# Side-chain requirements of a minibinder for a UBC core domain

A single arginine supplies the only positively charged side chain in a largely hydrophobic site on the target, a UBC core domain-containing protein from Tachysurus. The starting design, a 63-residue minibinder, meets this site with its first and third helices. All structures are computed, and every verdict on binding is a prediction drawn from a modeled interface, with nothing measured.

Target sequence: MADMQVLINLEAFTDDTELVDFVRGIRLQNEWLCLQKDPPPGMTLKERRDQNTITEWVIELKGPPRTWYEGQKFQLLFTFGSRYPYEPPQVMFTGENIPANPLVYNNGHIRLSSLTEHWTPGLTVRCWCFSIIGILYTGNLKKRKWRWWWWKHGSE

Starting binder: MSKDMKKIAKLIMELQEAINKGDKKEMQRIVAELQDIAEKSKEPIAIYPAMDLINFIENLLAQ

This is the structural model for those sequences.
């Protein structure tokens, strides 16, 4: 959002809301560039969408090596509200391939309570991406019958 | 707005002018003022915007 063209035409801020929204855009741009230059393992930035108060990023994640997920591709949807980074982003798996994992619901939502409870504006999407990769590593299904995992998490 | 947030808003307007003029020395001065805010501010709401702007300006200067 905040690039050279936006700064060239910037008008004076009338209140705190405009300033916060502008700085939110700066933060999101910084993070996007960081992810482009140094993405977490197996991740590819696919899409970003902007609306007035909602920004969405779609990030592709390859299943980590030596896990049941190896060879699979998943999509993560990050949603940034108007108070990012003071509030955490929302993140979920989307698309047709949702990983079977104790911390991932069948609808794609991820159990991230420890991350949201300890959110600070110093944490980043990159940090959350590493945490999500870690979740997939804890689901080492190559040593377990995948049918047992599917029975436990496959019912909606 | 708080005192530090008002200063940040002013620095953003000065940054726009510096970018329009290609004035790298002015951009570096703005970074120094943002660093001072990030190090000394008693207002957590101002610290993170200051740090984010420093990162943004340093990326511009590295181009």

Each round mutates the baseline, the best design so far.

## 1. Positions 52 and 59

Binder aspartate 52 changes to proline and asparagine 59 to glycine, both in helix 3. Asp52 forms a salt bridge with target Arg27 and a backbone hydrogen bond to Asn30, while Asn59 grazes target Asn30 and Lys37.

Under these mutations, predicted binding is worse, and both are dropped. The binder adopts a different pose, with Pro52 against target Ile135, Trp146 and Trp150. Losing the salt bridge may be responsible, but both new residues also tend to destabilize helices.

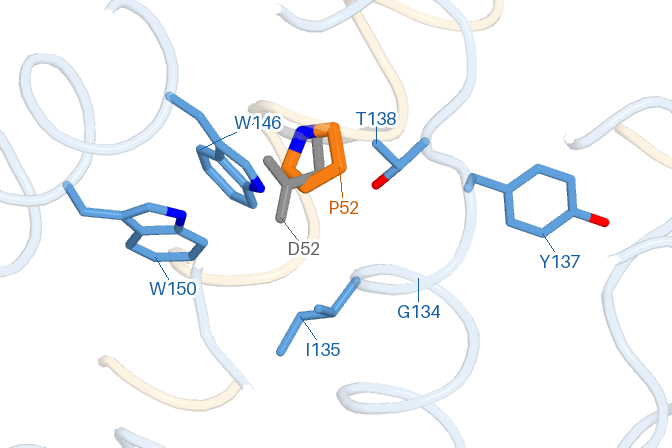
Aspartate 52 to proline, with the old binder overlaid on the new pose near target Ile135, Trp146 and Trp150 (old side chain gray, new orange, target residues blue). These views use one predicted model apiece and draw its polar contacts as dashes; a bond that most other predictions lack is treated as absent in the text.

## 2. Position 55

Binder asparagine 55, which rests against target Asn30 from helix 3, changes to glutamine.

The way I see it, this is a gain for predicted binding, and Gln55 enters the baseline. The partner remains Asn30. An extra methylene may let the amide settle more comfortably against it, and glutamine also suits helices better.

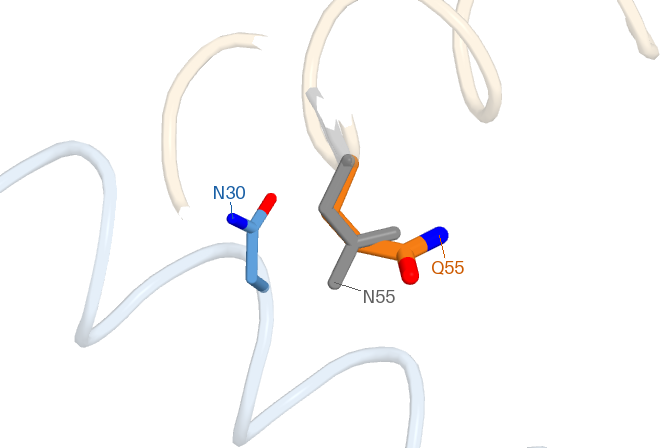
Asparagine 55 to glutamine, beside target Asn30.

## 3. Position 44

Binder proline 44, in helix 3 and without a steady target contact, changes to glutamate.

This variant is predicted to bind about as well as the baseline and is not kept. Glu44 finds no lasting partner either, so its charge probably faces solvent.

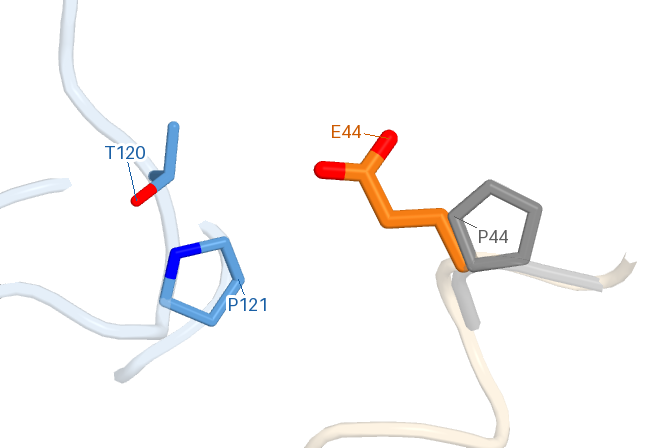
Proline 44 to glutamate, with target Thr120 and Pro121.

## 4. Positions 44 and 56

Proline 44 to glutamate is now paired with phenylalanine 56 to tyrosine. Binder Phe56, in helix 3, lies against target Leu7 and Ile26.

Under this pair, computed binding is essentially unaffected, and the baseline stands. Tyr56 retains Ile26 but leaves Leu7, and binder Gln16 loses its hydrogen bond to the backbone of target Asn9. The retained aromatic ring may provide enough packing.

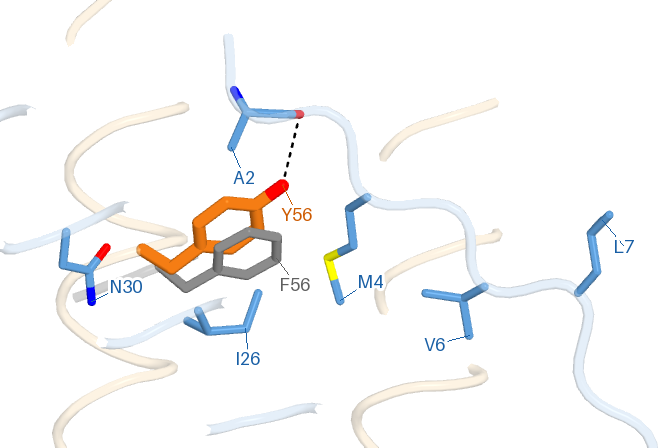
Phenylalanine 56 to tyrosine, among target Met4, Leu7, Ile26 and Asn30.

## 5. Positions 5 and 56

Binder methionine 5 changes to leucine and phenylalanine 56 to isoleucine. Met5 contacts target Leu19 from helix 1, and Phe56 covers target Leu7 and Ile26.

I read this as a large loss for predicted binding, and the pair is discarded. The model cannot place the binder reliably. Shorter, branched side chains may fit these hydrophobic patches poorly, although neither mutation can be blamed individually.

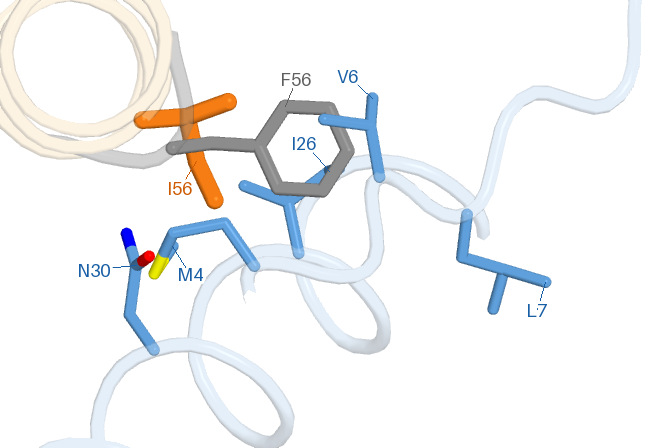
Phenylalanine 56 to isoleucine, with target Met4, Leu7 and Ile26.

## 6. Positions 13 and 15

In binder helix 1, methionine 13 changes to asparagine and leucine 15 to tyrosine. Met13 lies along the target loop at Leu10, Glu11 and Ala12, and Leu15 touches target Leu7.

This variant is expected to bind more weakly than the baseline and is set aside. The pose shifts, neither new residue holds a contact, and binder Gln16 loses its hydrogen bonds to the backbone of target Asn9 and Leu10. Short, polar asparagine may cover the loop poorly, or tyrosine may be too bulky.

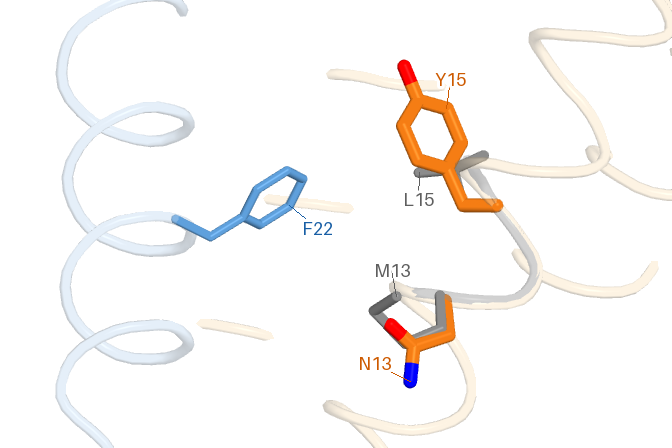
Methionine 13 to asparagine and leucine 15 to tyrosine, with the old binder overlaid on the new pose near target Phe22.

## 7. Positions 19 and 59

Binder isoleucine 19 changes to methionine and asparagine 59 to tyrosine. Ile19, in helix 1, meets target Met4 and Leu7, while Asn59 only brushes target Asn30 and Leu33.

Under these mutations, predicted binding barely moves, so neither is adopted. Met19 keeps only Leu7, which binder Leu15 no longer touches, and Tyr59 settles against target Leu33. The packing gained may offset the packing lost.

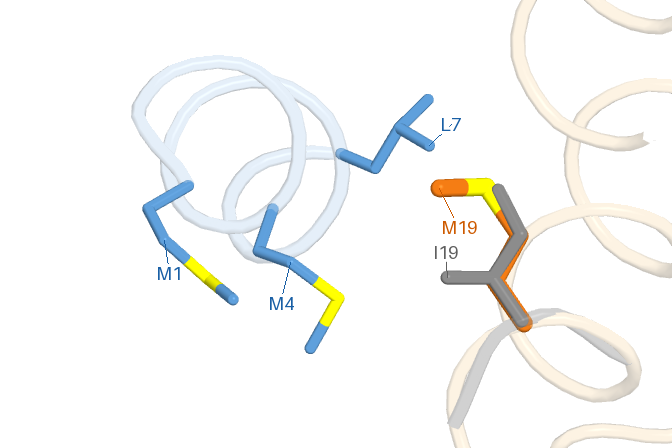
Isoleucine 19 to methionine, near target Met1, Met4 and Leu7.

## 8. Position 15

Leucine 15 to tyrosine is tested alone, replacing a binder side chain that touches target Leu7.

To my eye, this is a loss for modeled binding, and Leu15 stays. Tyr15 has no steady partner, while binder Gln16 loses its packing with target Leu7 and its hydrogen bond to the Leu10 backbone. The ring probably disturbs the local fit, and could account for the loss in round 6 without help from Asn13.

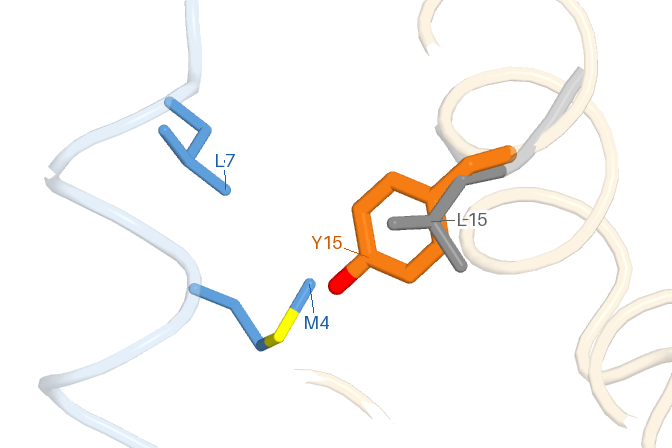
Leucine 15 to tyrosine, near target Met4 and Leu7.

## 9. Position 48

Binder tyrosine 48, which reaches from helix 3 to target Pro121 and Gly122, changes to aspartate.

The result is predicted to be a weaker binder than the baseline and is not retained. Asp48 touches only Pro121, and binder Ile45 loses both its packing and its backbone hydrogen bond with target Tyr86, although contacts appear elsewhere. A small carboxylate is probably a poor substitute for a broad ring against these loops.

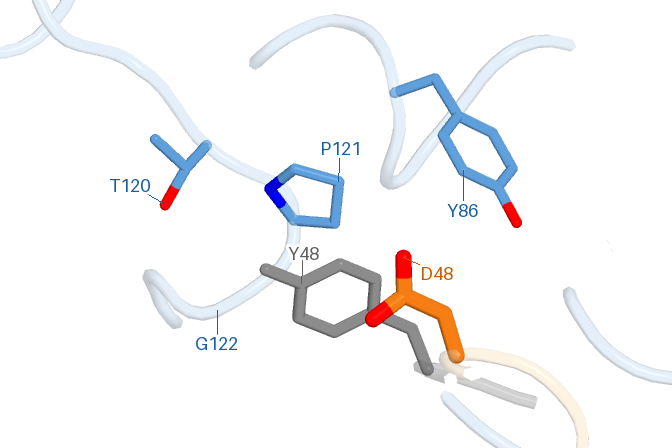
Tyrosine 48 to aspartate, with target Tyr86, Pro121 and Gly122.

## 10. Position 55

Binder glutamine 55, packed against target Asn30, changes to serine.

Under this mutation, computed binding is worse, and glutamine remains. Ser55 scarcely reaches Asn30. Together with round 2, this suggests that length matters here, since glutamine outperforms both shorter polar residues.

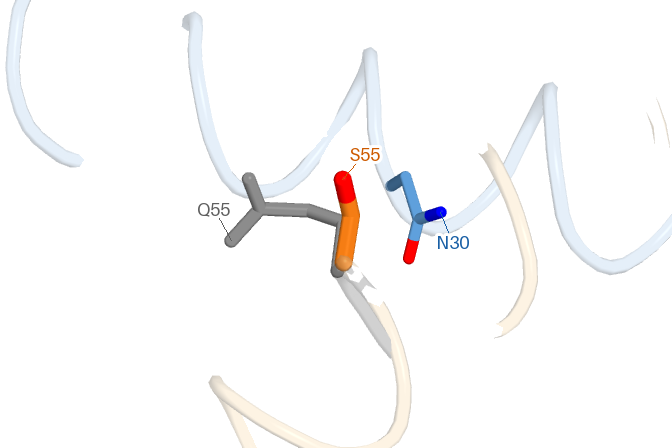
Glutamine 55 to serine, beside target Asn30.

## 11. Positions 13 and 49

Binder methionine 13 changes to leucine and proline 49 to methionine. Met13 contacts target Leu10, Glu11 and Ala12, while Pro49, in helix 3, touches target Val23.

As I see it, the pair is a gain for predicted binding, and both mutations join the baseline. Leu13 keeps Leu10 and Ala12, and Met49 spreads across target Leu19, Val20 and Val23. Binder Leu15 loses target Leu7, and Ile45 its hydrogen bond to target Tyr86. Wider hydrophobic coverage and removal of a helical proline are plausible causes, but neither mutation is tested alone.

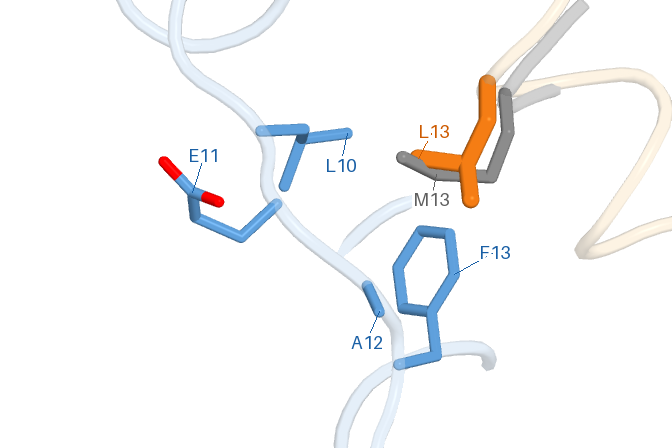
Methionine 13 to leucine, along target Leu10, Glu11, Ala12 and Phe13.

## 12. Positions 46 and 56

In binder helix 3, alanine 46 changes to proline and phenylalanine 56 to tyrosine. Ala46 has no steady target contact, whereas Phe56 meets target Leu7 and Ile26.

This variant is expected to bind about as well as the baseline, which is kept. Pro46 stays clear of the target and may be tolerated because it lies early in the helix. Tyr56 again keeps only Ile26, and binder Gln16 loses hydrogen bonds to the backbone of target Asn9 and Leu10.

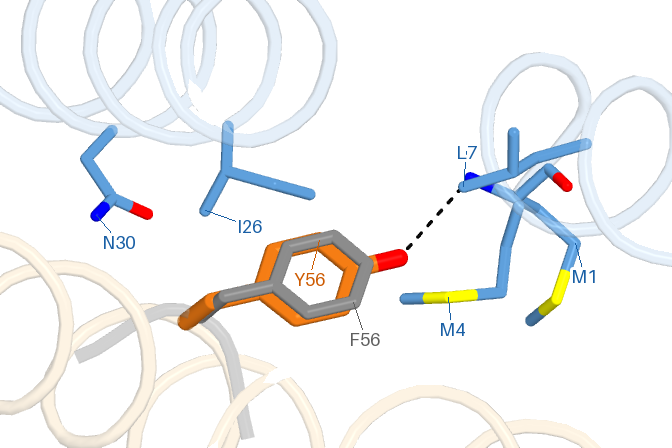
Phenylalanine 56 to tyrosine, with target Met1, Met4, Leu7 and Ile26.

## 13. Position 56

Phenylalanine 56 to tyrosine is made alone, at the binder's contact with target Leu7 and Ile26.

Under this mutation, predicted binding is about the same, and Phe56 stays. The losses seen in round 12 recur, so tyrosine suffices to cause them. The contacts do not explain why they cost so little.

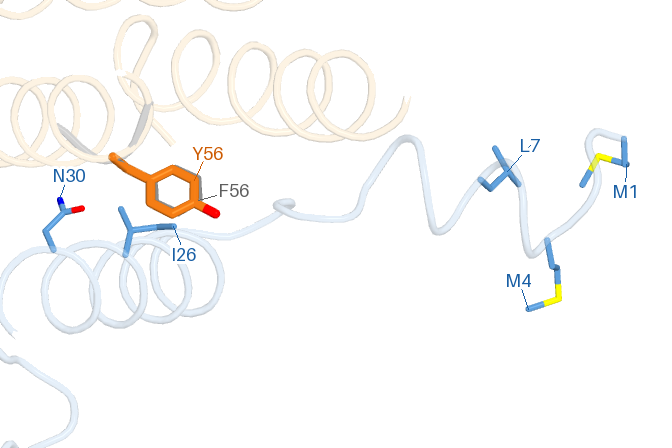
Phenylalanine 56 to tyrosine as a single mutation, near target Leu7, Ile26 and Asn30.

## 14. Positions 7 and 60

Binder lysine 7 changes to arginine and leucine 60 to valine. Lys7, in helix 1, has no steady partner, and Leu60, in helix 3, touches target Met4.

I regard this as a non-event for modeled binding, and neither mutation is carried forward. Neither new residue holds a target contact, suggesting that the Leu60 contact contributes little.

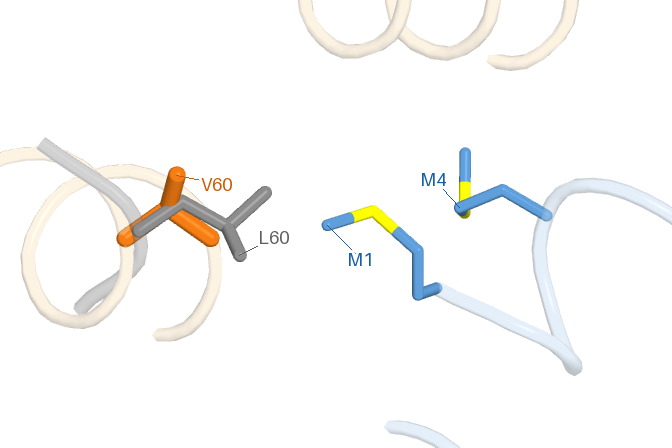
Leucine 60 to valine, near target Met1 and Met4.

## 15. Position 45

Binder isoleucine 45, which leans on target Tyr86 from helix 3, changes to asparagine.

This variant is predicted to bind more weakly than the baseline and is dropped. Asn45 still touches Tyr86, while binder Ala9 loses target Leu19. A polar amide probably complements the aromatic ring less well than a hydrocarbon side chain does.

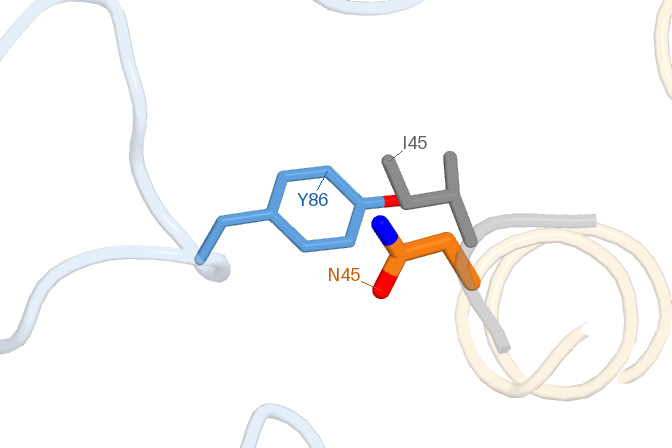
Isoleucine 45 to asparagine, against target Tyr86.

## 16. Position 3

Binder lysine 3, which has no steady target contact, changes to proline.

Under this mutation, computed binding is essentially unaffected, and Lys3 is retained. Pro3 also stays off the target, and the start of helix 1 probably accommodates its ring easily.

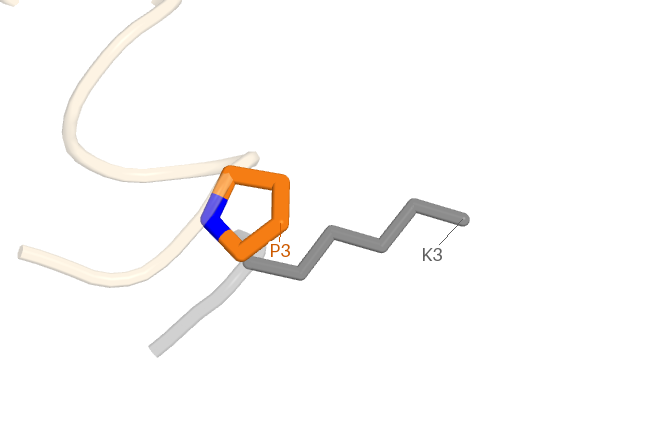
Lysine 3 to proline, with no target residue close enough to be drawn.

## The final design and what the target wants

The best design comes from round 11 and carries methionine 13 to leucine, proline 49 to methionine and asparagine 55 to glutamine. Its interface is modeled with confidence, and its predicted binding is far better than that of the starting design.

Final binder: MSKDMKKIAKLILELQEAINKGDKKEMQRIVAELQDIAEKSKEPIAIYMAMDLIQFIENLLAQ

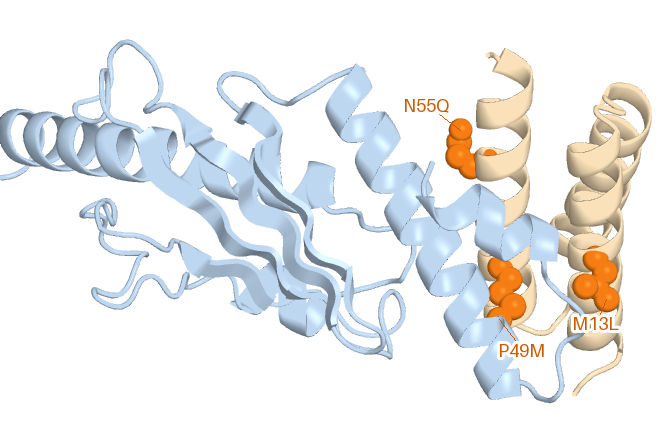
The final complex, with the target pale blue, the binder pale orange and side chains that differ from the start as orange spheres.

The predictions favor a hydrophobic face with a few polar partners. In binder helix 1, Met5, Ile8, Ala9 and Ile12 together cover target Phe13, Leu19 and Phe22, while Leu13 lies against target Leu10 and Ala12. Binder Gln16 hydrogen-bonds to the target backbone from Ile8 to Leu10, though some of these bonds appear dispensable.

In binder helix 3, the predictions favor a hydrophobic residue at 45 against target Tyr86, and an aromatic ring at 48 against Tyr86 and Pro121. Position 56 accepts phenylalanine or tyrosine against target Ile26, and position 55 prefers the reach of glutamine toward target Asn30. Methionine at 49, over target Leu19, Val20 and Val23, and aspartate at 52, opposite target Arg27, also look worth keeping, though neither is varied alone.

The models disfavor tyrosine at binder position 15 and short polar or charged residues at 45, 48 and 55. They also argue against Pro52 with Gly59 and, most strongly, against Leu5 with Ile56.